The target is a transcriptional regulator from Gammaproteobacteria: MKARIGIMSNALVQKYMLAIASGKYHREADEPKIWFVSINALGQILNPENIALLRLMTKHQPETISELAALSNRQLSNLSVTLQTLNGHGFVELIKTGRKVKPKALYTDFEIIVDSAFEARINAA

The starting antibody Fv, with heavy (HC) and light (LC) chains each numbered sequentially, is: VH: QVQLVQSGAEVKKPGASVKVSCKASGYTYAKDYSHWVRQAPGQGLEWMGRILPRFGFTKYAPRLQDRVTMTRDTSTSTVYMELSSLRSEDTAVYYCARVDDNEKDYVVSIAYWGQGTTVTVSS VL: DVVMTQSPLSLPVTLGQPASISCKSSQSLVNPAGHNVLNWFQQRPGQSPRRLIYKASTRASGVPDRFSGSGSGTDFTLKISRVEAEDVGVYYCMQSIETPWTFGQGTRLEIK

Computed backbone of the complex, before any changes:
């Protein structure tokens, strides 16, 4: 399943979320659930190296972050920070089992949506 | 080109341990997971666990976790499965198995099977 | 754990006739990339298993085209269009979407 990522200013995202919470707007099924303020902000997170990491998690299903570090040839401390960031944006699930954390990719494919008609609709709500 | 050659048949008594070896030959590199699967006489297949031989990371089936240990010797391209506290129900053919390294796929599947090692546990 | 259920468990077939084996999983086998992570293996008498199908419908190298796989989500089927004598054996489905990997009970194919 592709992640649908919306590009929209923080102010418009806040207005969008408020409209949903107040009942003034009802989400359509295909609307993005992951939002970034800019393509540059998205690129900081969803760069080629991190996309490859999502693919490794999907392919091999490593049981721990240490195992993923070995598979990806990454330093463990840097990988842990990256995974927390990816988790915070909704690209990775971190599953705790005892003292260990299993990283799980939620997506490997993406659609990036910049939709001025949608922005206008939200601004008018 | 990949061949998995396992150690010979074993006869064991209850309570003993058995260690089965699996040597890979051909182009196979230690980057991919090795798996162990067993089959009791007249029964189906049961996954026992996996090891990433280059680094030694393991995952075991919960039913066997307390009794199974998987190790490797990367210099000889060999993986080992040791099962302790043997019972009569551990009588089975034990297979080593390896996945293929298909960098374009987002799935893993068993591509190669060893010839199997018969372990008989009898009192 | 994902439970894999095969039917039938015994499948007598006349030579040259089609055969069909069902495999059902207790949960979806679709991974984040949209692939059905379902495998089919053949085990001839006295032999190790060999891979027939992976990703539910992709035929492994060297497997005759009379073998085909289909299905998605939780329901999968292996078909043999025309059964030959060499097809005698036990057929297993296996999910590899998560550990522990689990197999169906096996379907024994025999010639009538």
């Amino acid at each position: 399943m592709k992640a649908r990522i919306g590009i929209m200013s923080n102010a418009l995202v806040q207005k969008y979320m408020l409209a949903i919470a107040s009942g003034k707007y009802h989400r359509e099924a295909d609307e993005p659930k992951i939002w970034f303020v800019s393509i540059n902000a998205l690129g900081q997170i969803l760069n080629p190296e991190n996309i490859a990491l999502l693919r490794l998690m999907t392919k091999h299903q490593p049981e721990t972050i240490s195992e993923l570090a070995a598979l990806s040839n990454r330093q463990l401390s840097n990988l842990s920070v990256t995974l927390q960031t990816l988790n915070g944006h909704g690209f990775v699930e971190l599953i705790k089992t005892g003292r260990k954390v299993k990283p799980k990719a939620l997506y490997t494919d993406f659609e990036i949506i910049v939709d001025s008609a949608f922005e206008a609709r939200i601004n008018a709500a | 080109q990949v061949q998995l050659v396992q150690s010979g048949a074993e006869v064991k008594k209850p309570g003993a341990s058995v260690k089965v070896s699996c040597k890979a030959s051909g182009y196979t590199y230690a980057k991919d997971y090795s798996h162990w699967v067993r089959q009791a006489p007249g029964q189906g297949l049961e996954w026992m666990g996996r090891i990433l031989p280059r680094f030694g990371f393991t995952k075991y089936a919960p039913r066997l976790q307390d009794r199974v240990t998987m190790t490797r010797d990367t210099s000889t391209s060999t993986v080992y499965m040791e099962l302790s506290s043997l019972r009569s129900e551990d009588t089975a053919v034990y297979y080593c198995a390896r996945v293929d390294d298909n960098e374009k796929d987002y799935v893993v599947s068993i591509a190669y099977w060893g010839q199997g090692t018969t372990v008989t546990v009898s009192s | 754990d994902v439970v894999m259920t095969q039917s039938p468990l015994s499948l007598p077939v006349t030579l040259g006739q089609p055969a069909s084996i069902s495999c059902k999983s207790s949960q979806s086998l679709v991974n984040p990339a949209g692939h059905n992570v379902l495998n089919w293996f053949q085990q001839r008498p006295g032999q190790s298993p060999r891979r027939l199908i992976y990703k539910a419908s992709t035929r492994a190298s060297g497997v005759p085209d009379r073998f085909s796989g289909s299905g998605s989500g939780t329901d999968f089927t292996l078909k043999i269009s025309r059964v030959e004598a060499e097809d005698v054996g036990v057929y297993y489905c296996m999910q590899s979407i998560e550990t522990p990997w689990t197999f169906g009970q096996g379907t024994r194919l025999e010639i009538k």

Every structure and outcome here is predicted, and none is measured.

## HC F57W and LC E98D

Would you keep a variant with HC F57W and LC E98D, or drop it? Drop it; predicted binding suffers badly. HC F57 lies against target S66, E67 and A70, while LC E98 grazes target Q61. Tryptophan may be too bulky, but the variant has no reliable pose, and neither swap can be blamed alone.

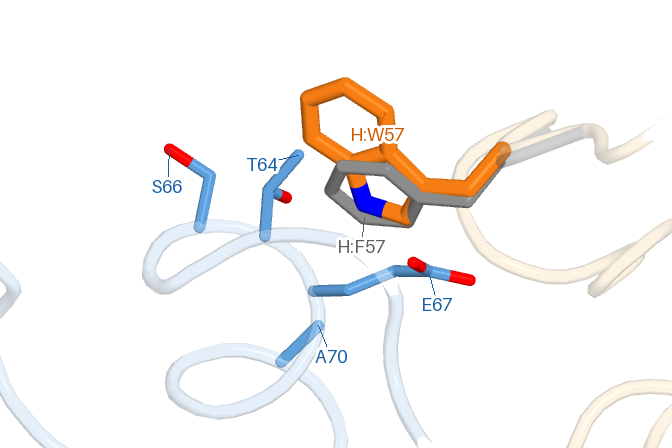
HC F57W is shown near target T64, S66, E67 and A70, with the old side chain gray, the new orange and the target's residues blue. Throughout, dashed lines are the polar contacts of just the one model drawn; only those that persist from model to model count as bonds in the text.

## HC L52K and HC D101N

Do HC L52K and HC D101N make a weaker binder? Not weaker, just about equivalent in prediction, so the baseline stays. Lysine keeps leucine's contact with target L71, plausibly through its hydrocarbon stem. Asparagine replaces the salt bridge to target K59 with a hydrogen bond.

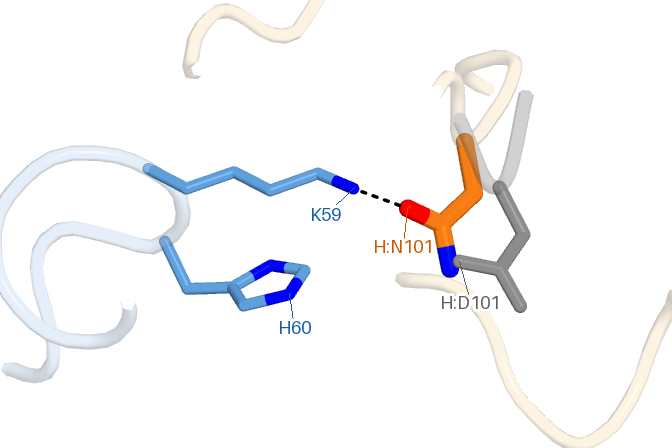
HC D101N appears beside target K59 and H60.

## LC N31S

What happens to binding with LC N31S? It is predicted to fall. Asparagine rests against target T58, whereas the shorter serine only brushes target M1 and probably lacks the reach. The salt bridge from HC D101 to target K59 also disappears.

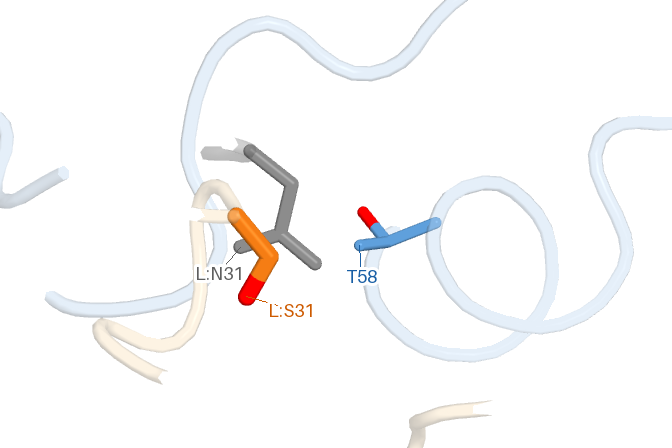
LC N31S appears beside target T58.

## HC R50F and LC I97L

Would you keep HC R50F with LC I97L? Drop them; modelled binding is far worse. HC R50 forms salt bridges with target E63 and E67 and hydrogen bonds to the backbone of target H60 and Q61. Phenylalanine's ring can do neither. LC I97 only skims target Q61, so the arginine is the likelier loss, though no dependable structure confirms it.

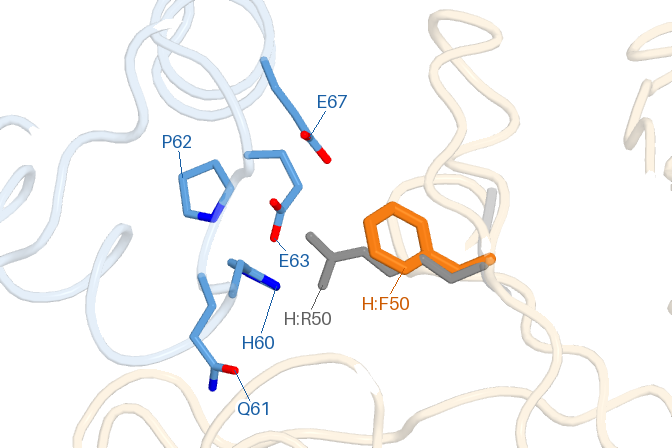
HC R50F is overlaid on the baseline pose near target H60, Q61, P62, E63 and E67.

## HC R50H and HC V107E

Might HC R50H with HC V107E weaken the binder? Yes, predicted binding is much weaker, with no settled pose. Histidine, shorter and mostly neutral, probably cannot sustain arginine's network. HC V107 only grazes target K59, but the charge introduced there could also contribute.

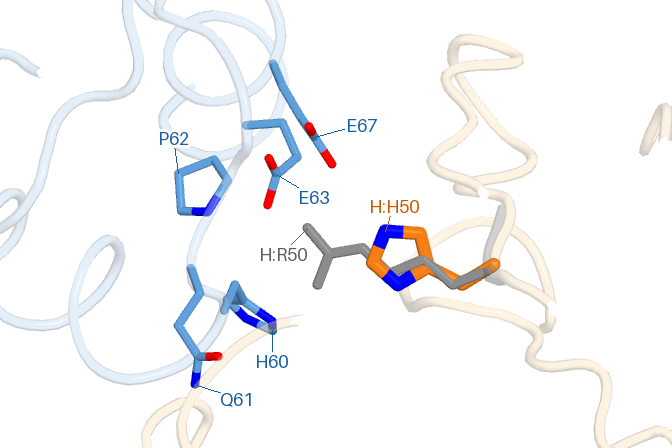
HC R50H is overlaid on the baseline pose near target H60, Q61, P62, E63 and E67.

## HC Y106F and LC G34Y

Where does binding go with HC Y106F and LC G34Y? It goes down in the prediction. Phenylalanine still leans on target R55 but loses tyrosine's hydrogen bond to it. At LC 34, where glycine hardly meets target M1, tyrosine adds packing and backbone hydrogen bonds with target M1 and K2. Either swap could be responsible, and added contacts do not guarantee a gain.

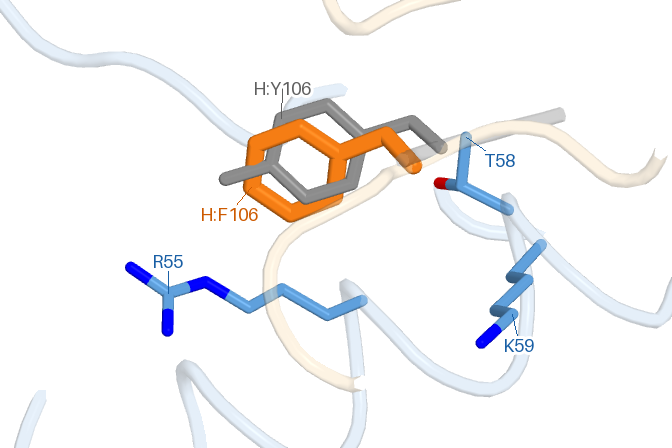
HC Y106F appears with target R55, T58 and K59.

## HC F57R and HC N102W

Should HC F57R with HC N102W be kept or dropped? Dropped; computed binding suffers heavily, and the pose is uncertain. Arginine puts a flexible, charged chain where a ring covers target S66, E67 and A70. Tryptophan adds bulk where the HC N102 backbone hydrogen-bonds to target K59. Either could disturb the fit.

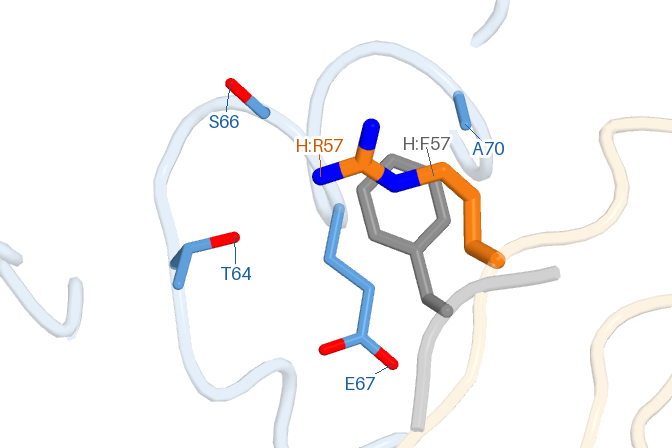
HC F57R appears with target T64, S66, E67 and A70.

## HC F57H

Does HC F57H alone give a weaker binder? No, it is predicted to be about equivalent, and the baseline stands. Histidine's ring keeps touching target S66 and E67 and hydrogen-bonds to both, the latter at its backbone. It leaves target A70, which HC R54 now contacts, while HC D101 loses its salt bridge to target K59. Gains and losses seem to balance.

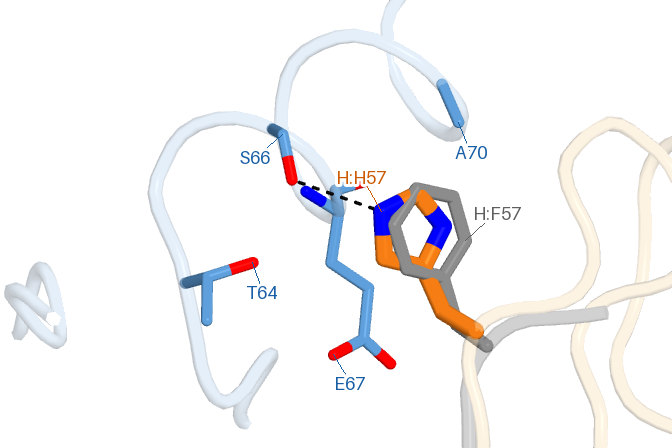
HC F57H appears with target T64, S66, E67 and A70.

## HC F57L

What does HC F57L do to binding? It is expected to lower it. Leucine retains contact with target E67 but loses target S66 and A70. Since histidine is tolerated, this helix surface seems to prefer a flat ring over hydrophobicity alone.

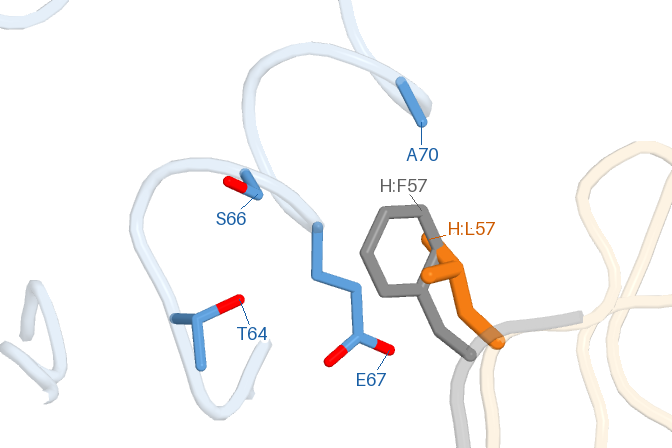
HC F57L appears with target T64, S66, E67 and A70.

## LC P32A and LC I97L

Would you keep LC P32A with LC I97L? Either way; predicted binding hardly shifts, so the baseline remains. Alanine gives up proline's packing against target T58, L106 and Y107 but preserves the backbone hydrogen bond with target M1. Perhaps in compensation, the LC L97 backbone bonds to target Q61, and LC A33 settles against target T108. Tolerance of LC I97L here points further toward HC R50F as the earlier problem.

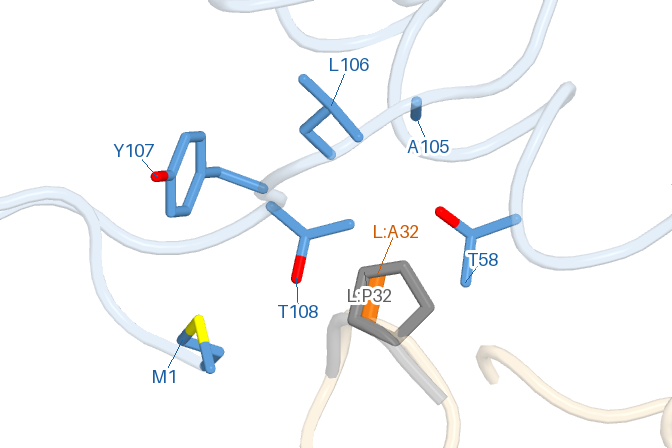
LC P32A appears with target M1, T58, A105, L106, Y107 and T108.

## HC K59Q and LC V37L

Is the binder weaker with HC K59Q and LC V37L? It is predicted to be stronger, in fact, and becomes the baseline. Glutamine stays against target E63 but loses lysine's salt bridge. LC L37 just reaches target Q61, where valine has no steady contact. These contacts do not explain the gain.

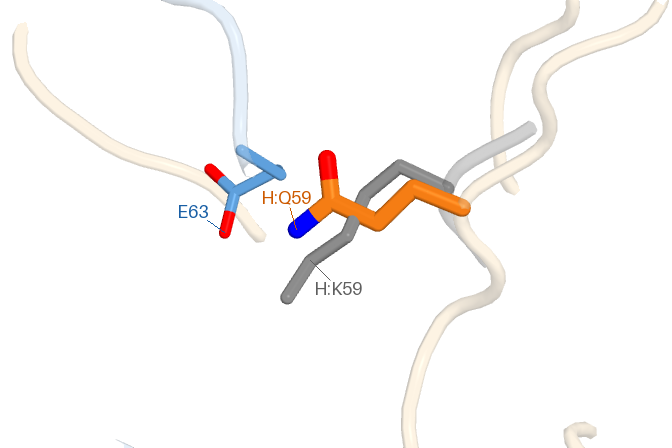
HC K59Q appears beside target E63.

## HC V108I and LC I97V

What happens with HC V108I and LC I97V? Modelled binding stays about level, and neither swap carries forward. Where valine grazes target K59, the larger HC I108 nestles against target K59, H60 and Q61. LC V97 adds a hydrogen bond from its backbone to target Q61, yet these contacts bring no clear benefit.

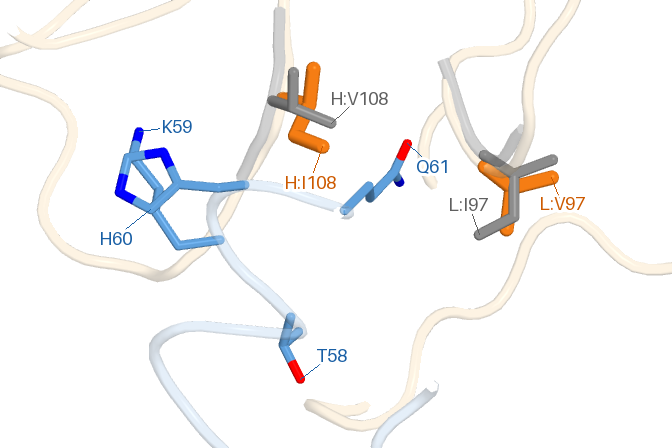
HC V108I and LC I97V appear with target T58, K59, H60 and Q61.

## HC Y106E

Is HC Y106E one to keep or drop? Either would do; computed binding is about the same, and the baseline keeps tyrosine. Glutamate lies against target R55 and T58 but loses the hydrogen bond to R55, and no salt bridge replaces it. Neighboring opposite charges do not necessarily pair.

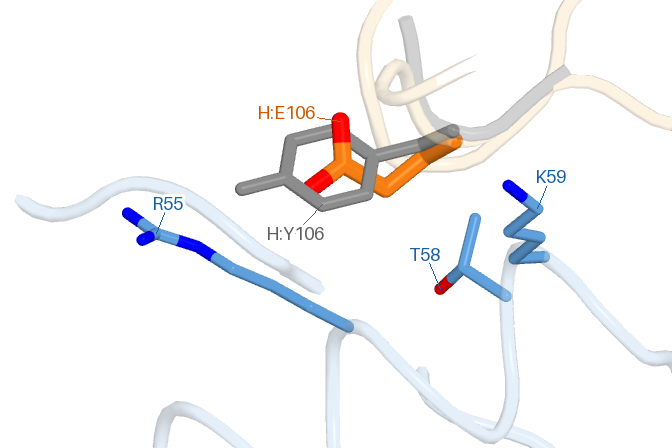
HC Y106E appears with target R55, T58 and K59.

## LC A33F

Does LC A33F weaken the binder? Yes, greatly, according to the prediction. Alanine lightly touches target T58, T108 and D109. A phenyl ring probably finds too little room among them, although the variant yields no trustworthy pose to inspect.

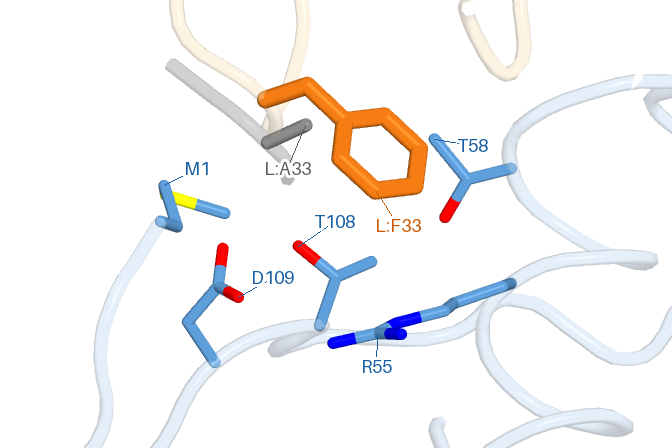
LC A33F appears with target M1, R55, T58, T108 and D109.

## HC V108E and LC A33Y

How does binding respond to HC V108E with LC A33Y? It is predicted to drop sharply, with no clear placement on the target. Another large ring at LC 33 fits the crowding explanation. However, glutamate at HC 108, where valine brushes target K59, may carry its own cost.

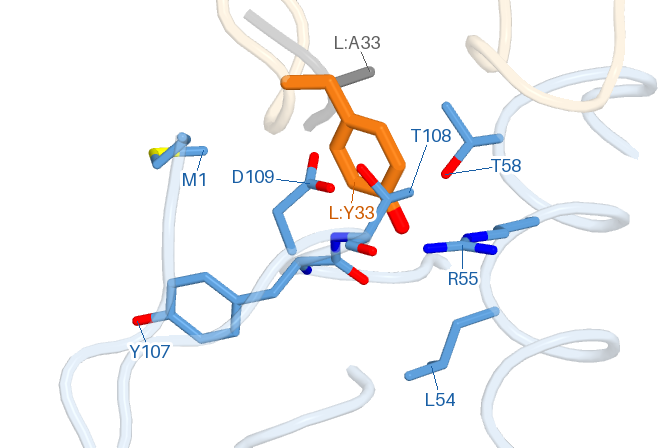
LC A33Y is overlaid on the baseline pose near target M1, L54, R55, T58, Y107, T108 and D109.

## HC Q59K

Would you keep HC Q59K or drop it? Keep it; predicted binding improves, making this the baseline. Lysine restores its salt bridge to target E63, and HC R50 regains one there too. This acidic spot appears to favor positive charge, which suggests that LC V37L drives the earlier paired gain.

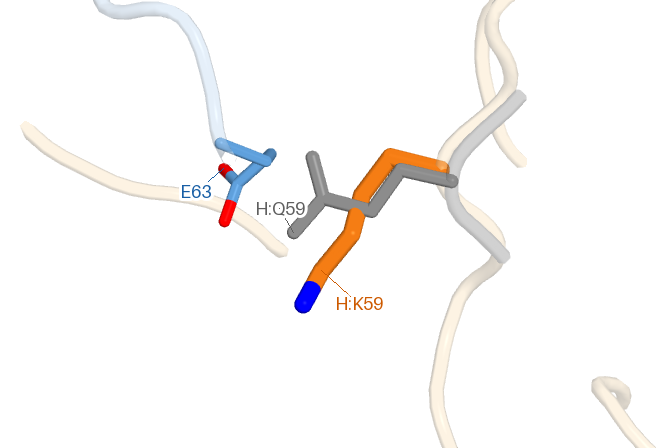
HC Q59K appears beside target E63.

## HC V99T and HC Y106P

Do HC V99T and HC Y106P make a weaker binder? No, a stronger one in prediction, and both join the baseline. Neither residue at HC 99 steadily touches the target. Proline abandons tyrosine's contacts with target R55 and only skims target K59. Elsewhere, HC K31 gains packing with target H60 and L71, and HC D101 with H60, while HC Y33 leaves H60 and LC P32 leaves target Y107. The swaps may reshape the heavy chain's third binding loop, but neither can take sole credit.

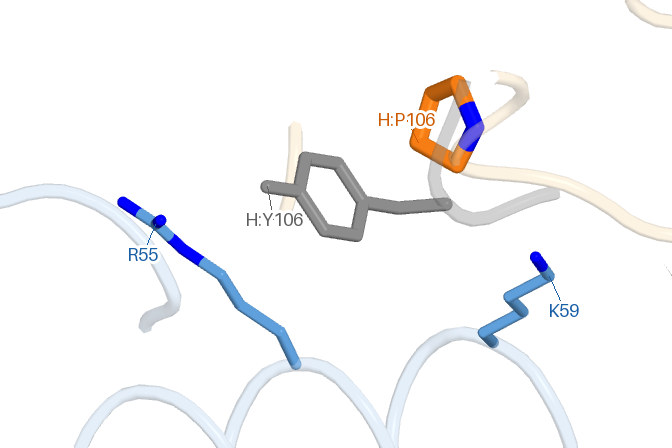
HC Y106P appears with target R55 and K59.

## What the target asks of a binder

The best design carries LC V37L, HC V99T and HC Y106P, and is predicted to bind far better than the start, with a confidently modelled interface: VH: QVQLVQSGAEVKKPGASVKVSCKASGYTYAKDYSHWVRQAPGQGLEWMGRILPRFGFTKYAPRLQDRVTMTRDTSTSTVYMELSSLRSEDTAVYYCARTDDNEKDPVVSIAYWGQGTTVTVSS VL: DVVMTQSPLSLPVTLGQPASISCKSSQSLVNPAGHNLLNWFQQRPGQSPRRLIYKASTRASGVPDRFSGSGSGTDFTLKISRVEAEDVGVYYCMQSIETPWTFGQGTRLEIK

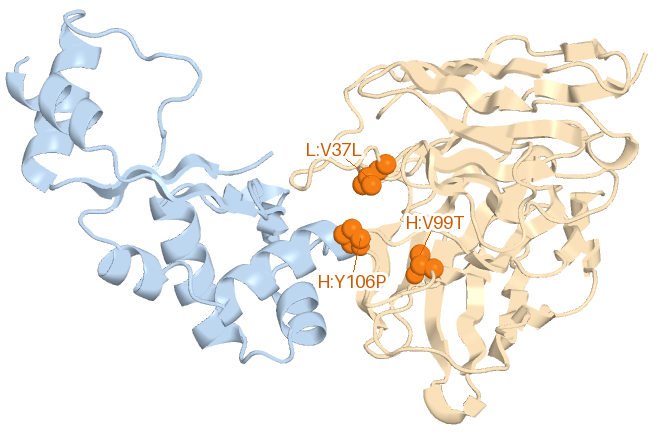
The whole complex shows the target in pale blue and the binder in pale orange, with side chains that differ from the start as orange spheres.

The predictions favor positive side chains facing target E63 and E67: lysine at HC 59 and arginine at HC 50, supported by hydrogen bonds from HC Y33 and LC T99. Against target S66 and E67, they favor a modest ring at HC 57, either phenylalanine or histidine. HC L52 and HC F55 cover target L71 and A70, while HC D101 and nearby backbone groups hold target K59.

On the light chain, they favor asparagine at LC 31 against target T58, a small residue at LC 33 and leucine at LC 37. Contact between HC 106 and target R55 appears dispensable. The swaps to avoid are large rings at LC 33, serine at LC 31, leucine at HC 57 and, though seen only in pairs, tryptophan or arginine at HC 57 and the loss of arginine at HC 50.